# A nanobody against a Streptomycetaceae DNA-binding protein

The target is a DNA-binding protein from Streptomycetaceae, or possibly one domain of it. The site is a mostly helical surface toward its C-terminus, together with a nearby helix end and loop from earlier in the chain.

Target sequence: MTAKATRKAAIPTQAAPPSIESLERLTPERVVELGLTTHTASTLKKKAQRHQIHHHREGGVPTGRIYFTREDCAKNTAAEAFGPVALSA

Starting nanobody: QVKLEESGGGLVQAGRSLRLSCAASEHLSSSYALGWFRQAPGKERESVAVILTRGDITSYADSVKGRFTISRDNAKKTLYLQMNSLKPEDTAVYYCAAARSRSGEPSSWGQGTQVTVSS

Predicted complex (target, then binder):
């Protein structure tokens, strides 16, 4: 068998992208476990279902499981913690 | 409630750097999020940079990415904003803020420090 059964050498080493953690898909439960929210996982799911927070859906479809990136978490926290204060009106 | 006091503002030429400091009355880890905000005359207050204290996860406004850096020194109870390559459009009153509560409690804000960037 000539095959070059080369398994392609695995190749590229798995150089993590510079922000591998920024690409990680976090379940609502994992977001809570990591301390990246003050909400419960149930509340995160409800808010995402109501389009009240930054989130993603698996497959990009409305029926996909809800997940969060770390950027979603930082944006959500910023919006909830520091939302508009009436400084000027 | 945590008390916050900004310092380090002033008049600076475009292209130069400035570092803002925010002294807190309590350990920064008592807050789950800390941030810098700014308000230019006639404009709404906008988020500049936020740091989540667990994991030091940051988020920046697009207009400042790559130029500004939020950081903190827990021993000194101080939050910083390093502002490089300043532009006239960075002119604003800068505020630091801290969110301490588990829920429902309002965030704490400083009184602000003026940054003016001249051409």
């Amino acid at each position: 068998m000539t095959a070059k059964a080369t398994r392609k050498a695995a190749i590229p080493t798995q150089a993590a992208p510079p922000s591998i953690e920024s690409l990680e898909r976090l379940t609502p439960e994992r977001v809570v476990e990591l301390g990246l929210t003050t909400h419960t996982a149930s509340t995160l799911k409800k808010k995402a279902q109501r389009h009240q927070i930054h989130h993603h859906r698996e497959g990009g479809v409305p029926t996909g499981r809800i997940y969060f990136t770390r950027e979603d978490c930082a944006k959500n926290t910023a919006a909830e913690a520091f939302g508009p204060v009436a400084l000027s009106a | 409630q945590v008390k916050l006091e900004e310092s380090g503002g002033g008049l600076v030429q475009a292209g130069r750097s400035l570092r803002l400091s925010c002294a807190a009355s309590e350990h920064l880890s008592s807050s789950y999020a800390l941030g810098w905000f700014r308000q230019a005359p006639g404009k709404e207050r906008e988020s500049v940079a936020v740091i989540l204290t667990r994991g030091d996860i940051t988020s920046y406004a697009d207009s400042v990415k790559g130029r500004f850096t939020i950081s903190r020194d827990n021993a000194k109870k101080t939050l910083y904003l390093q502002m490089n390559s300043l532009k006239p459009e960075d002119t604003a009153v800068y505020y630091c803020a801290a969110a301490r509560s588990r829920s429902g409690e309002p965030s704490s804000w400083g009184q602000g420090t003026q940054v003016t960037v001249s051409s």

All structures here are predicted, and every verdict on binding is computed from them rather than measured. Residues are numbered sequentially along each chain, without an antibody numbering scheme.

In the starting model, the nanobody surrounds target F82 with A33, F37, A97, A99, S107 and W109. Binder Y32, V50, L52 and I57 lie along the target helix between R70 and A81, binder R54 meets target G35, and framework residues R45 and Y95 touch target L87. Each round makes a substitution in the reference, the best design so far, and is judged against it.

## CDR3 and CDR2 along the target helix

Round 1 makes S107G in CDR3, and predicted binding is about unchanged. The serine rests against target F82, whereas the glycine only grazes target A81 in a shifted pose. In the starting design this side chain seems dispensable, but removing it earns nothing, so the reference stays.

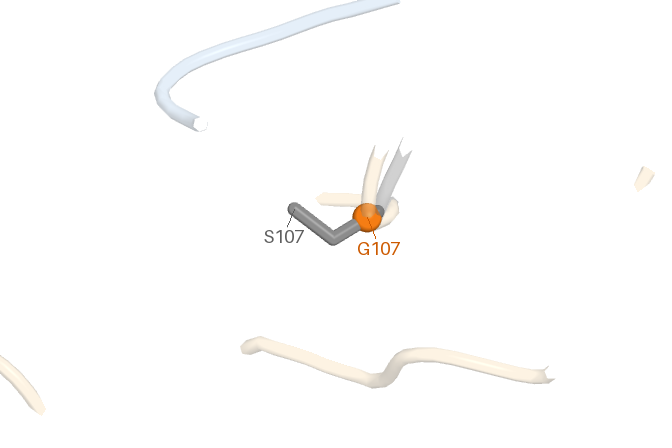
S107G, with no target residue near enough to draw; close-ups show the old side chain in gray, the new one in orange and target residues in blue. Throughout, dashed lines are the polar contacts of just the one model drawn; the text goes by what most predictions agree on, which may be fewer bonds.

S107T, in round 2, is also expected to make little difference. Threonine keeps the contact with target F82 and adds a hydrogen bond to the backbone of target A81, but binder W109 comes away from F82. The gain and loss may cancel, and serine is retained.

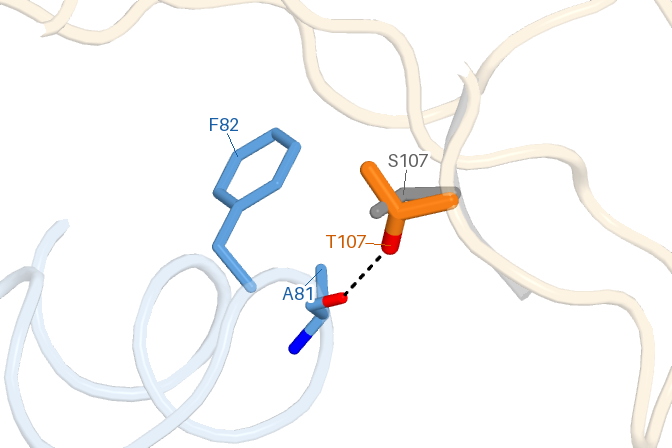
S107T beside target A81 and F82.

Round 3 tries L52I in CDR2, which is expected to hurt. The leucine lies against target A74 and T77, and with isoleucine the nanobody cannot be placed reliably. The two are similarly hydrophobic, so the likely trouble is shape: isoleucine branches closer to the backbone and may sit less well on this stretch of helix.

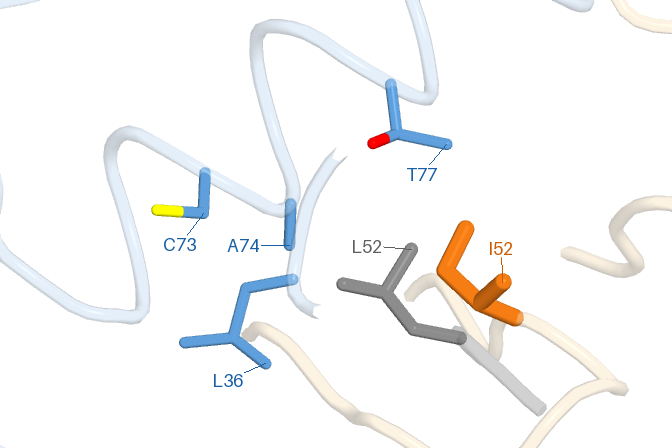
L52I with target L36, C73, A74 and T77.

## CDR3 and the surroundings of target F82

In round 4, the CDR3 substitution G104R is expected to help. Neither glycine nor arginine holds a consistent contact with the target, so the contacts do not explain the gain. Replacing a flexible glycine might steady the loop, though that is conjecture. G104R is carried forward in the new reference.

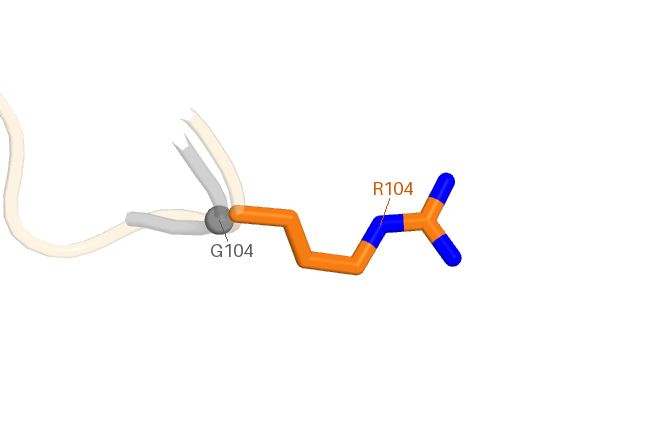
G104R, with no target residue near enough to draw.

Round 5 brings R102S, two residues earlier in the loop, and is expected to hurt badly. In the reference, this arginine reaches target T38. Serine makes no lasting contact and the pose moves, suggesting that the long side chain ties CDR3 to the target loop across a gap that serine cannot span.

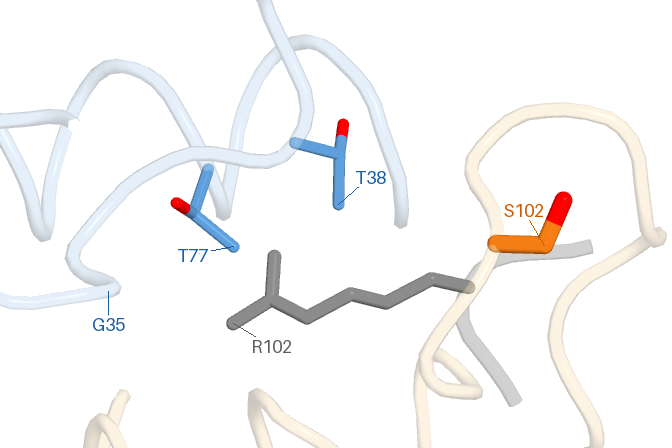
R102S with target G35, T38 and T77.

G35A in the binder's CDR1, tried in round 6, is expected to hurt severely. The glycine only just reaches target F82, and the alanine variant has no dependable pose. Glycine probably matters for the space it leaves, since even one methyl group could crowd the aromatic ring or the binder residues around it.

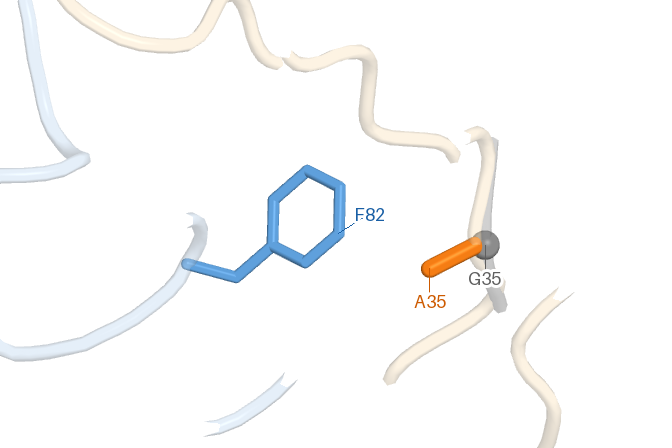
Binder G35A beside target F82.

Round 7 tests S107R, which is expected to hurt a great deal. In the current reference, S107 both touches target F82 and hydrogen bonds to the backbone of target A81. No convincing complex emerges with arginine, whose long, charged side chain may not fit where a small hydroxyl approaches the helix.

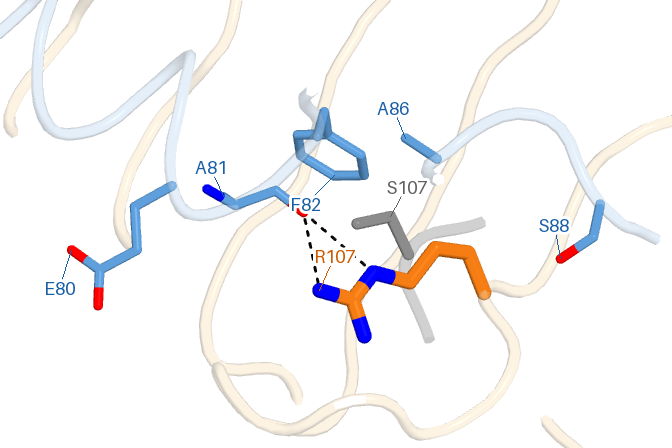
S107R among target E80, A81, F82, A86 and S88.

Round 8 repeats S107G, now alongside R104, and here it is expected to hurt sharply. Glycine gives up both the bond to target A81 and the contact with target F82. The shifted pose brings binder A99 against A81, apparently without making up the loss. The contrast with round 1 suggests that the serine matters more once it supplies a hydrogen bond.

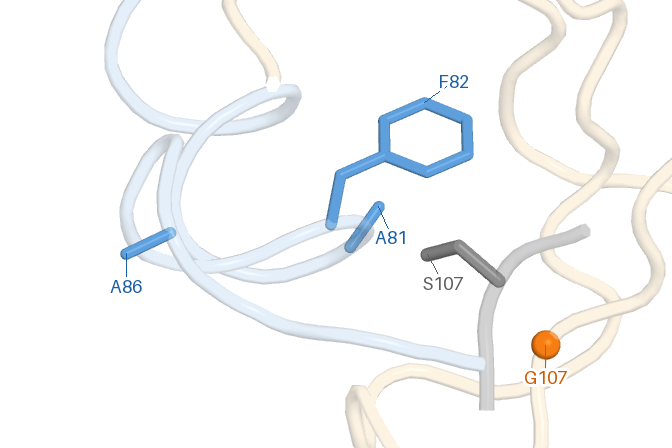
S107G with target A81, F82 and A86.

Next door, P106L in round 9 is expected to hurt. Neither residue engages the target consistently, although the pose changes and binder R104 gains a contact with target G83. Direct contacts do not account for the decline. Proline restricts the backbone, so it may help by holding CDR3 in shape.

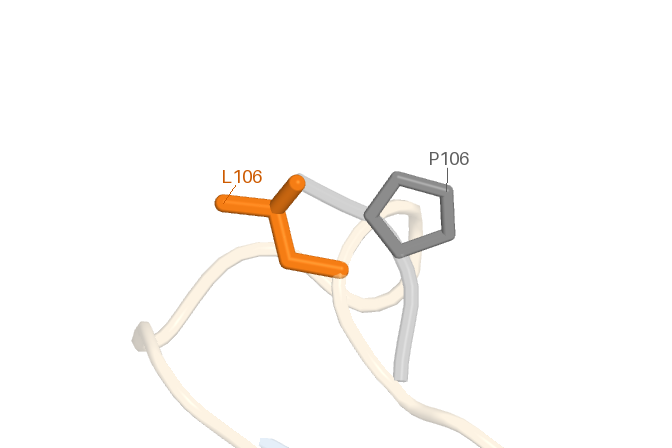
P106L, with no target residue within drawing range.

## The helix face from target R70 to F82

Round 10 introduces I57E in CDR2 and is expected to hurt greatly. The isoleucine lies against target L36 and R70, while the glutamate variant finds no trustworthy placement. A nearby arginine might seem to invite a salt bridge, but its aliphatic stem and the leucine can also form a greasy patch, where burying a carboxylate would be costly.

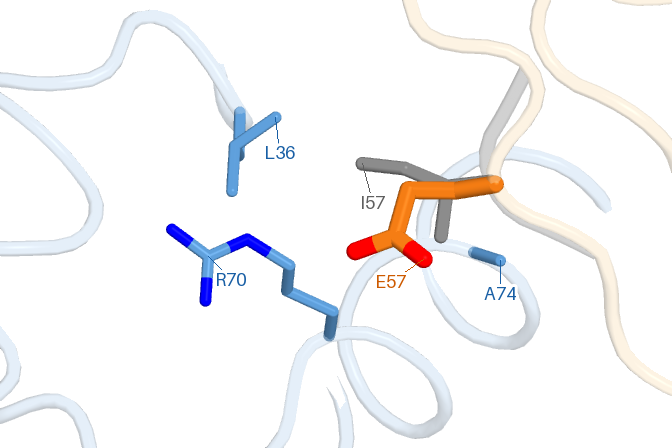
I57E with target L36, R70 and A74.

A33I in CDR1, the substitution of round 11, is expected to help. Alanine touches only target F82, whereas isoleucine spans target T77, A78 and F82, plausibly filling spare room against the helix. The nanobody also settles differently: its R54 gains target L36 and its S59 gains target E71, while its Y32 leaves target T77 and A81. The benefit may come from both the local packing and this rearrangement. The reference now carries A33I and G104R.

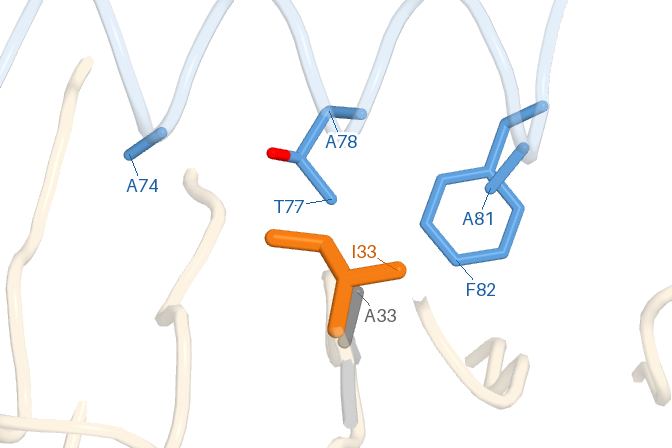
A33I with target A74, T77, A78, A81 and F82.

Round 12 applies S107G to this reference, with an essentially neutral predicted effect. The serine's contact with target F82 gives way to a hydrogen bond between the glycine backbone and that of target A81, and binder R102 loses target T38 as the pose adjusts. The main chain seems able to compensate here, as it does not in round 8. The reference keeps S107.

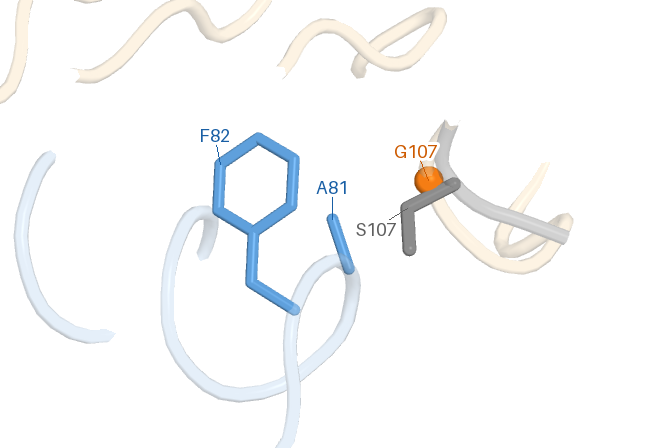
S107G next to target A81 and F82.

In round 13, I33P is expected to hurt heavily. Where isoleucine covers target T77, A78 and F82, proline leaves the complex without a reliable arrangement. Its ring offers less reach, removes a backbone amide hydrogen and may distort the strand that presents this position to the target.

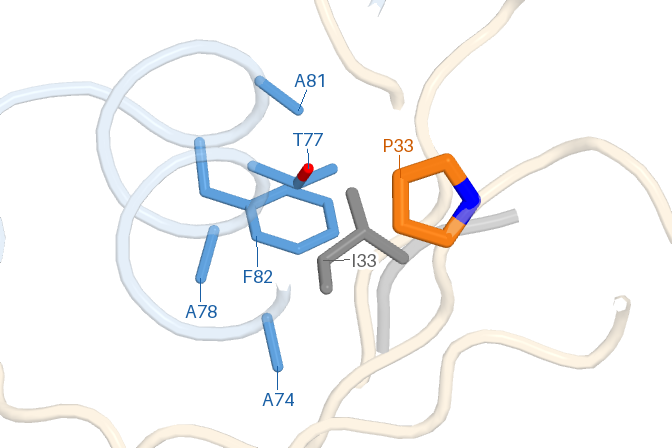
I33P with target A74, T77, A78, A81 and F82.

Round 14 makes S59T in CDR2, a change expected to hurt substantially. Serine hydrogen bonds to target E71 and lies against both E71 and K75. Threonine touches target A74 and K75 but loses the bond, and the altered pose separates binder I33 from target A78 and binder R54 from target L36. The hydroxyl is still there, but the added methyl probably keeps it from lining up with the carboxylate.

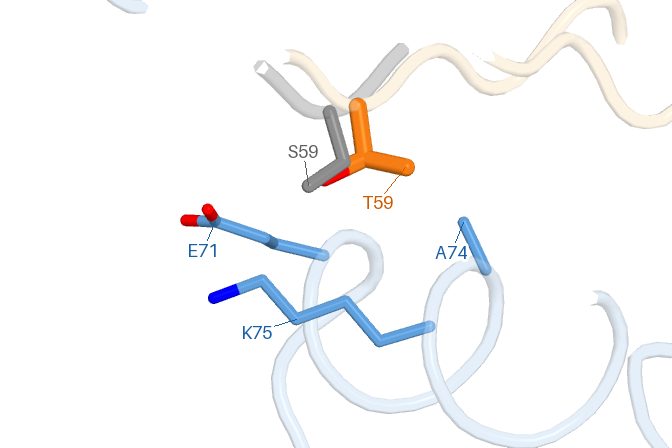
S59T with target E71, A74 and K75.

## The base of CDR3 and the pocket for target F82

S108P, in round 15, is expected to hurt. This CDR3 position has no stable target contact with either residue, but its neighbours S107 and W109 both lose target F82 as the pose moves. New contacts from binder P106 to F82 and from binder Y32 to target T77 seem insufficient in exchange. Proline likely bends the backbone that supports this side of the pocket.

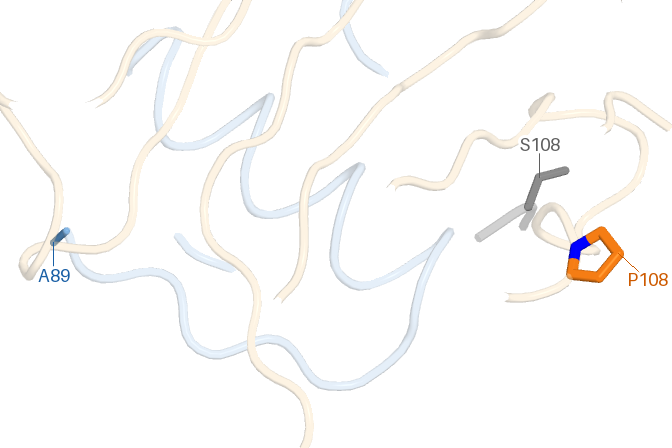
S108P near target A89.

Round 16 tries A98G in CDR3, and this too is expected to hurt. Both residues merely brush target F82, so the effect looks indirect, perhaps through a looser loop base. In the shifted complex, binder R54 loses target L36 and binder S59 loses target K75, while binder Y32 and W109 pick up target T77 and A86, respectively.

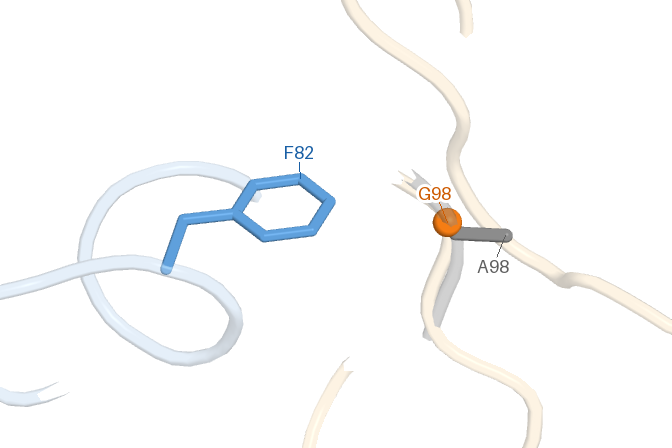
A98G beside target F82.

With I33L, round 17 is expected to hurt considerably. Leucine reaches the same target residues as isoleucine, T77, A78 and F82, but the pose changes. Binder R54 loses target L36, although binder Y32 regains target T77 and binder S107 bonds to the backbone of target A81. These exchanges hardly explain so large a drop. Isoleucine's branching may simply give a closer fit here, the reverse of the preference at binder position 52.

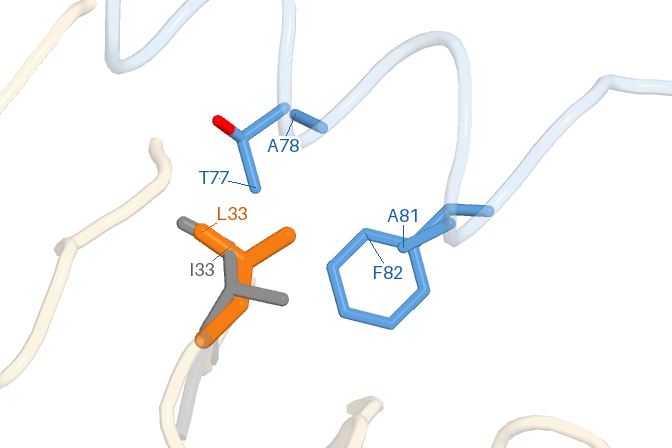
I33L with target T77, A78, A81 and F82.

Round 18 places A97L at the start of CDR3, where it is expected to hurt badly. The alanine already touches target F82, and leucine yields no credible docking. The larger side chain probably takes up space that the target's ring needs.

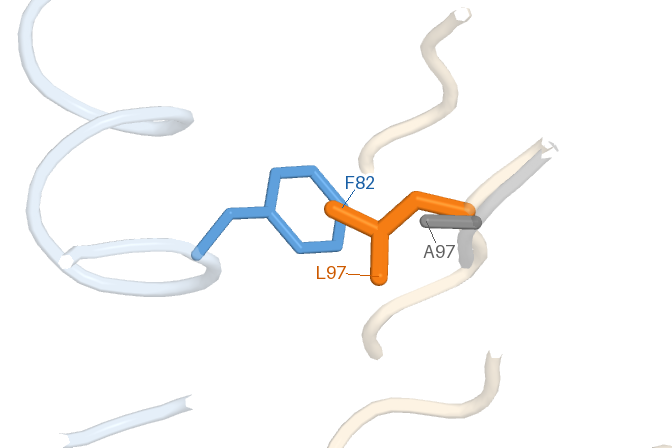
A97L beside target F82.

A97Y, in round 19, is likewise expected to hurt severely. Tyrosine could in principle stack with target F82, yet alanine's contact is replaced by a complex with no settled geometry. An aliphatic and an aromatic replacement fare alike, which points to size as the limit at this position.

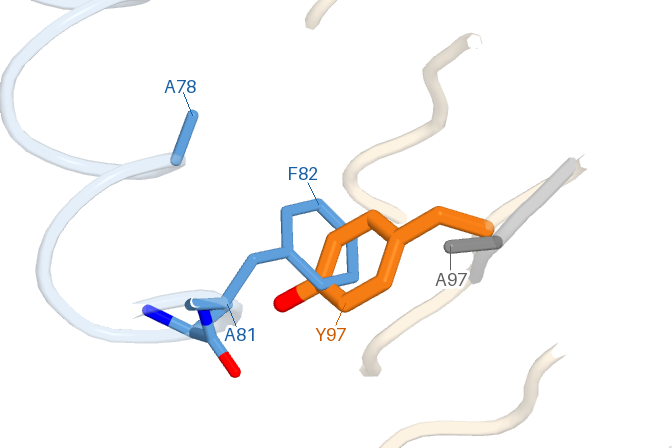
A97Y with target A78, A81 and F82.

## The interface as a whole

The best design overall is the reference from round 11, carrying A33I and G104R. Its predicted binding is far better than that of the starting nanobody, though confidence in the modelled interface is only moderate.

Final nanobody: QVKLEESGGGLVQAGRSLRLSCAASEHLSSSYILGWFRQAPGKERESVAVILTRGDITSYADSVKGRFTISRDNAKKTLYLQMNSLKPEDTAVYYCAAARSRSREPSSWGQGTQVTVSS

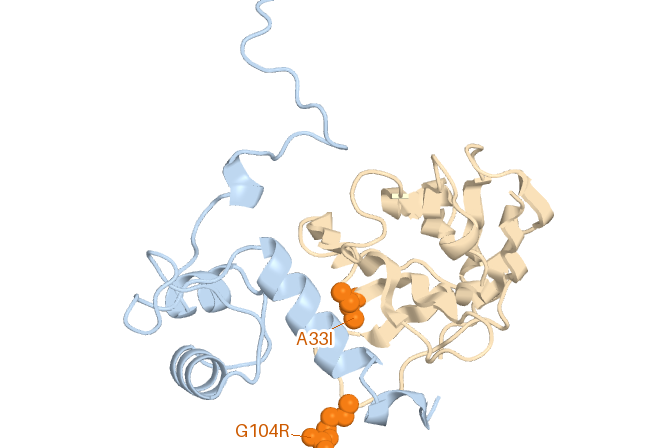
The whole final complex, with the target in pale blue, the binder in pale orange and the substituted side chains I33 and R104 as orange spheres.

The predictions favor a binder that encloses target F82 without crowding it. Binder I33, F37, A97, A99, S107 and W109 line that pocket. Isoleucine is the best residue tried at position 33, where it also covers target T77 and A78; alanine reaches less, and leucine and proline do far worse. Binder positions 35 and 97 are best left as glycine and alanine. Position 107 suits a small residue: serine serves throughout, threonine is tolerated in the starting design, glycine depends on the rest of the sequence, and arginine is strongly disfavored.

Along the helix and adjoining loop, the models favor nonpolar CDR2 side chains, with V50 on target A78, L52 on target A74, and I57 among target L36, R70 and A74. Polar contacts complete this patch. Binder S59 offers a small hydroxyl to target E71, while the long R102 hydrogen bonds to the backbone of target G35 and T37 and rests on T38. Binder R54 lies nearby against target G35 and L36.

Within CDR3, the predictions prefer R104, P106, A98 and S108, which have little or no direct contact and may work by shaping the loop. They argue against extra bulk beside target F82, a negative charge at binder position 57, a short side chain at 102 and proline at 33 or 108. Even conservative swaps such as L52I, I33L and S59T are expected to weaken binding, so this surface appears to ask for the shape of a side chain as much as its chemistry.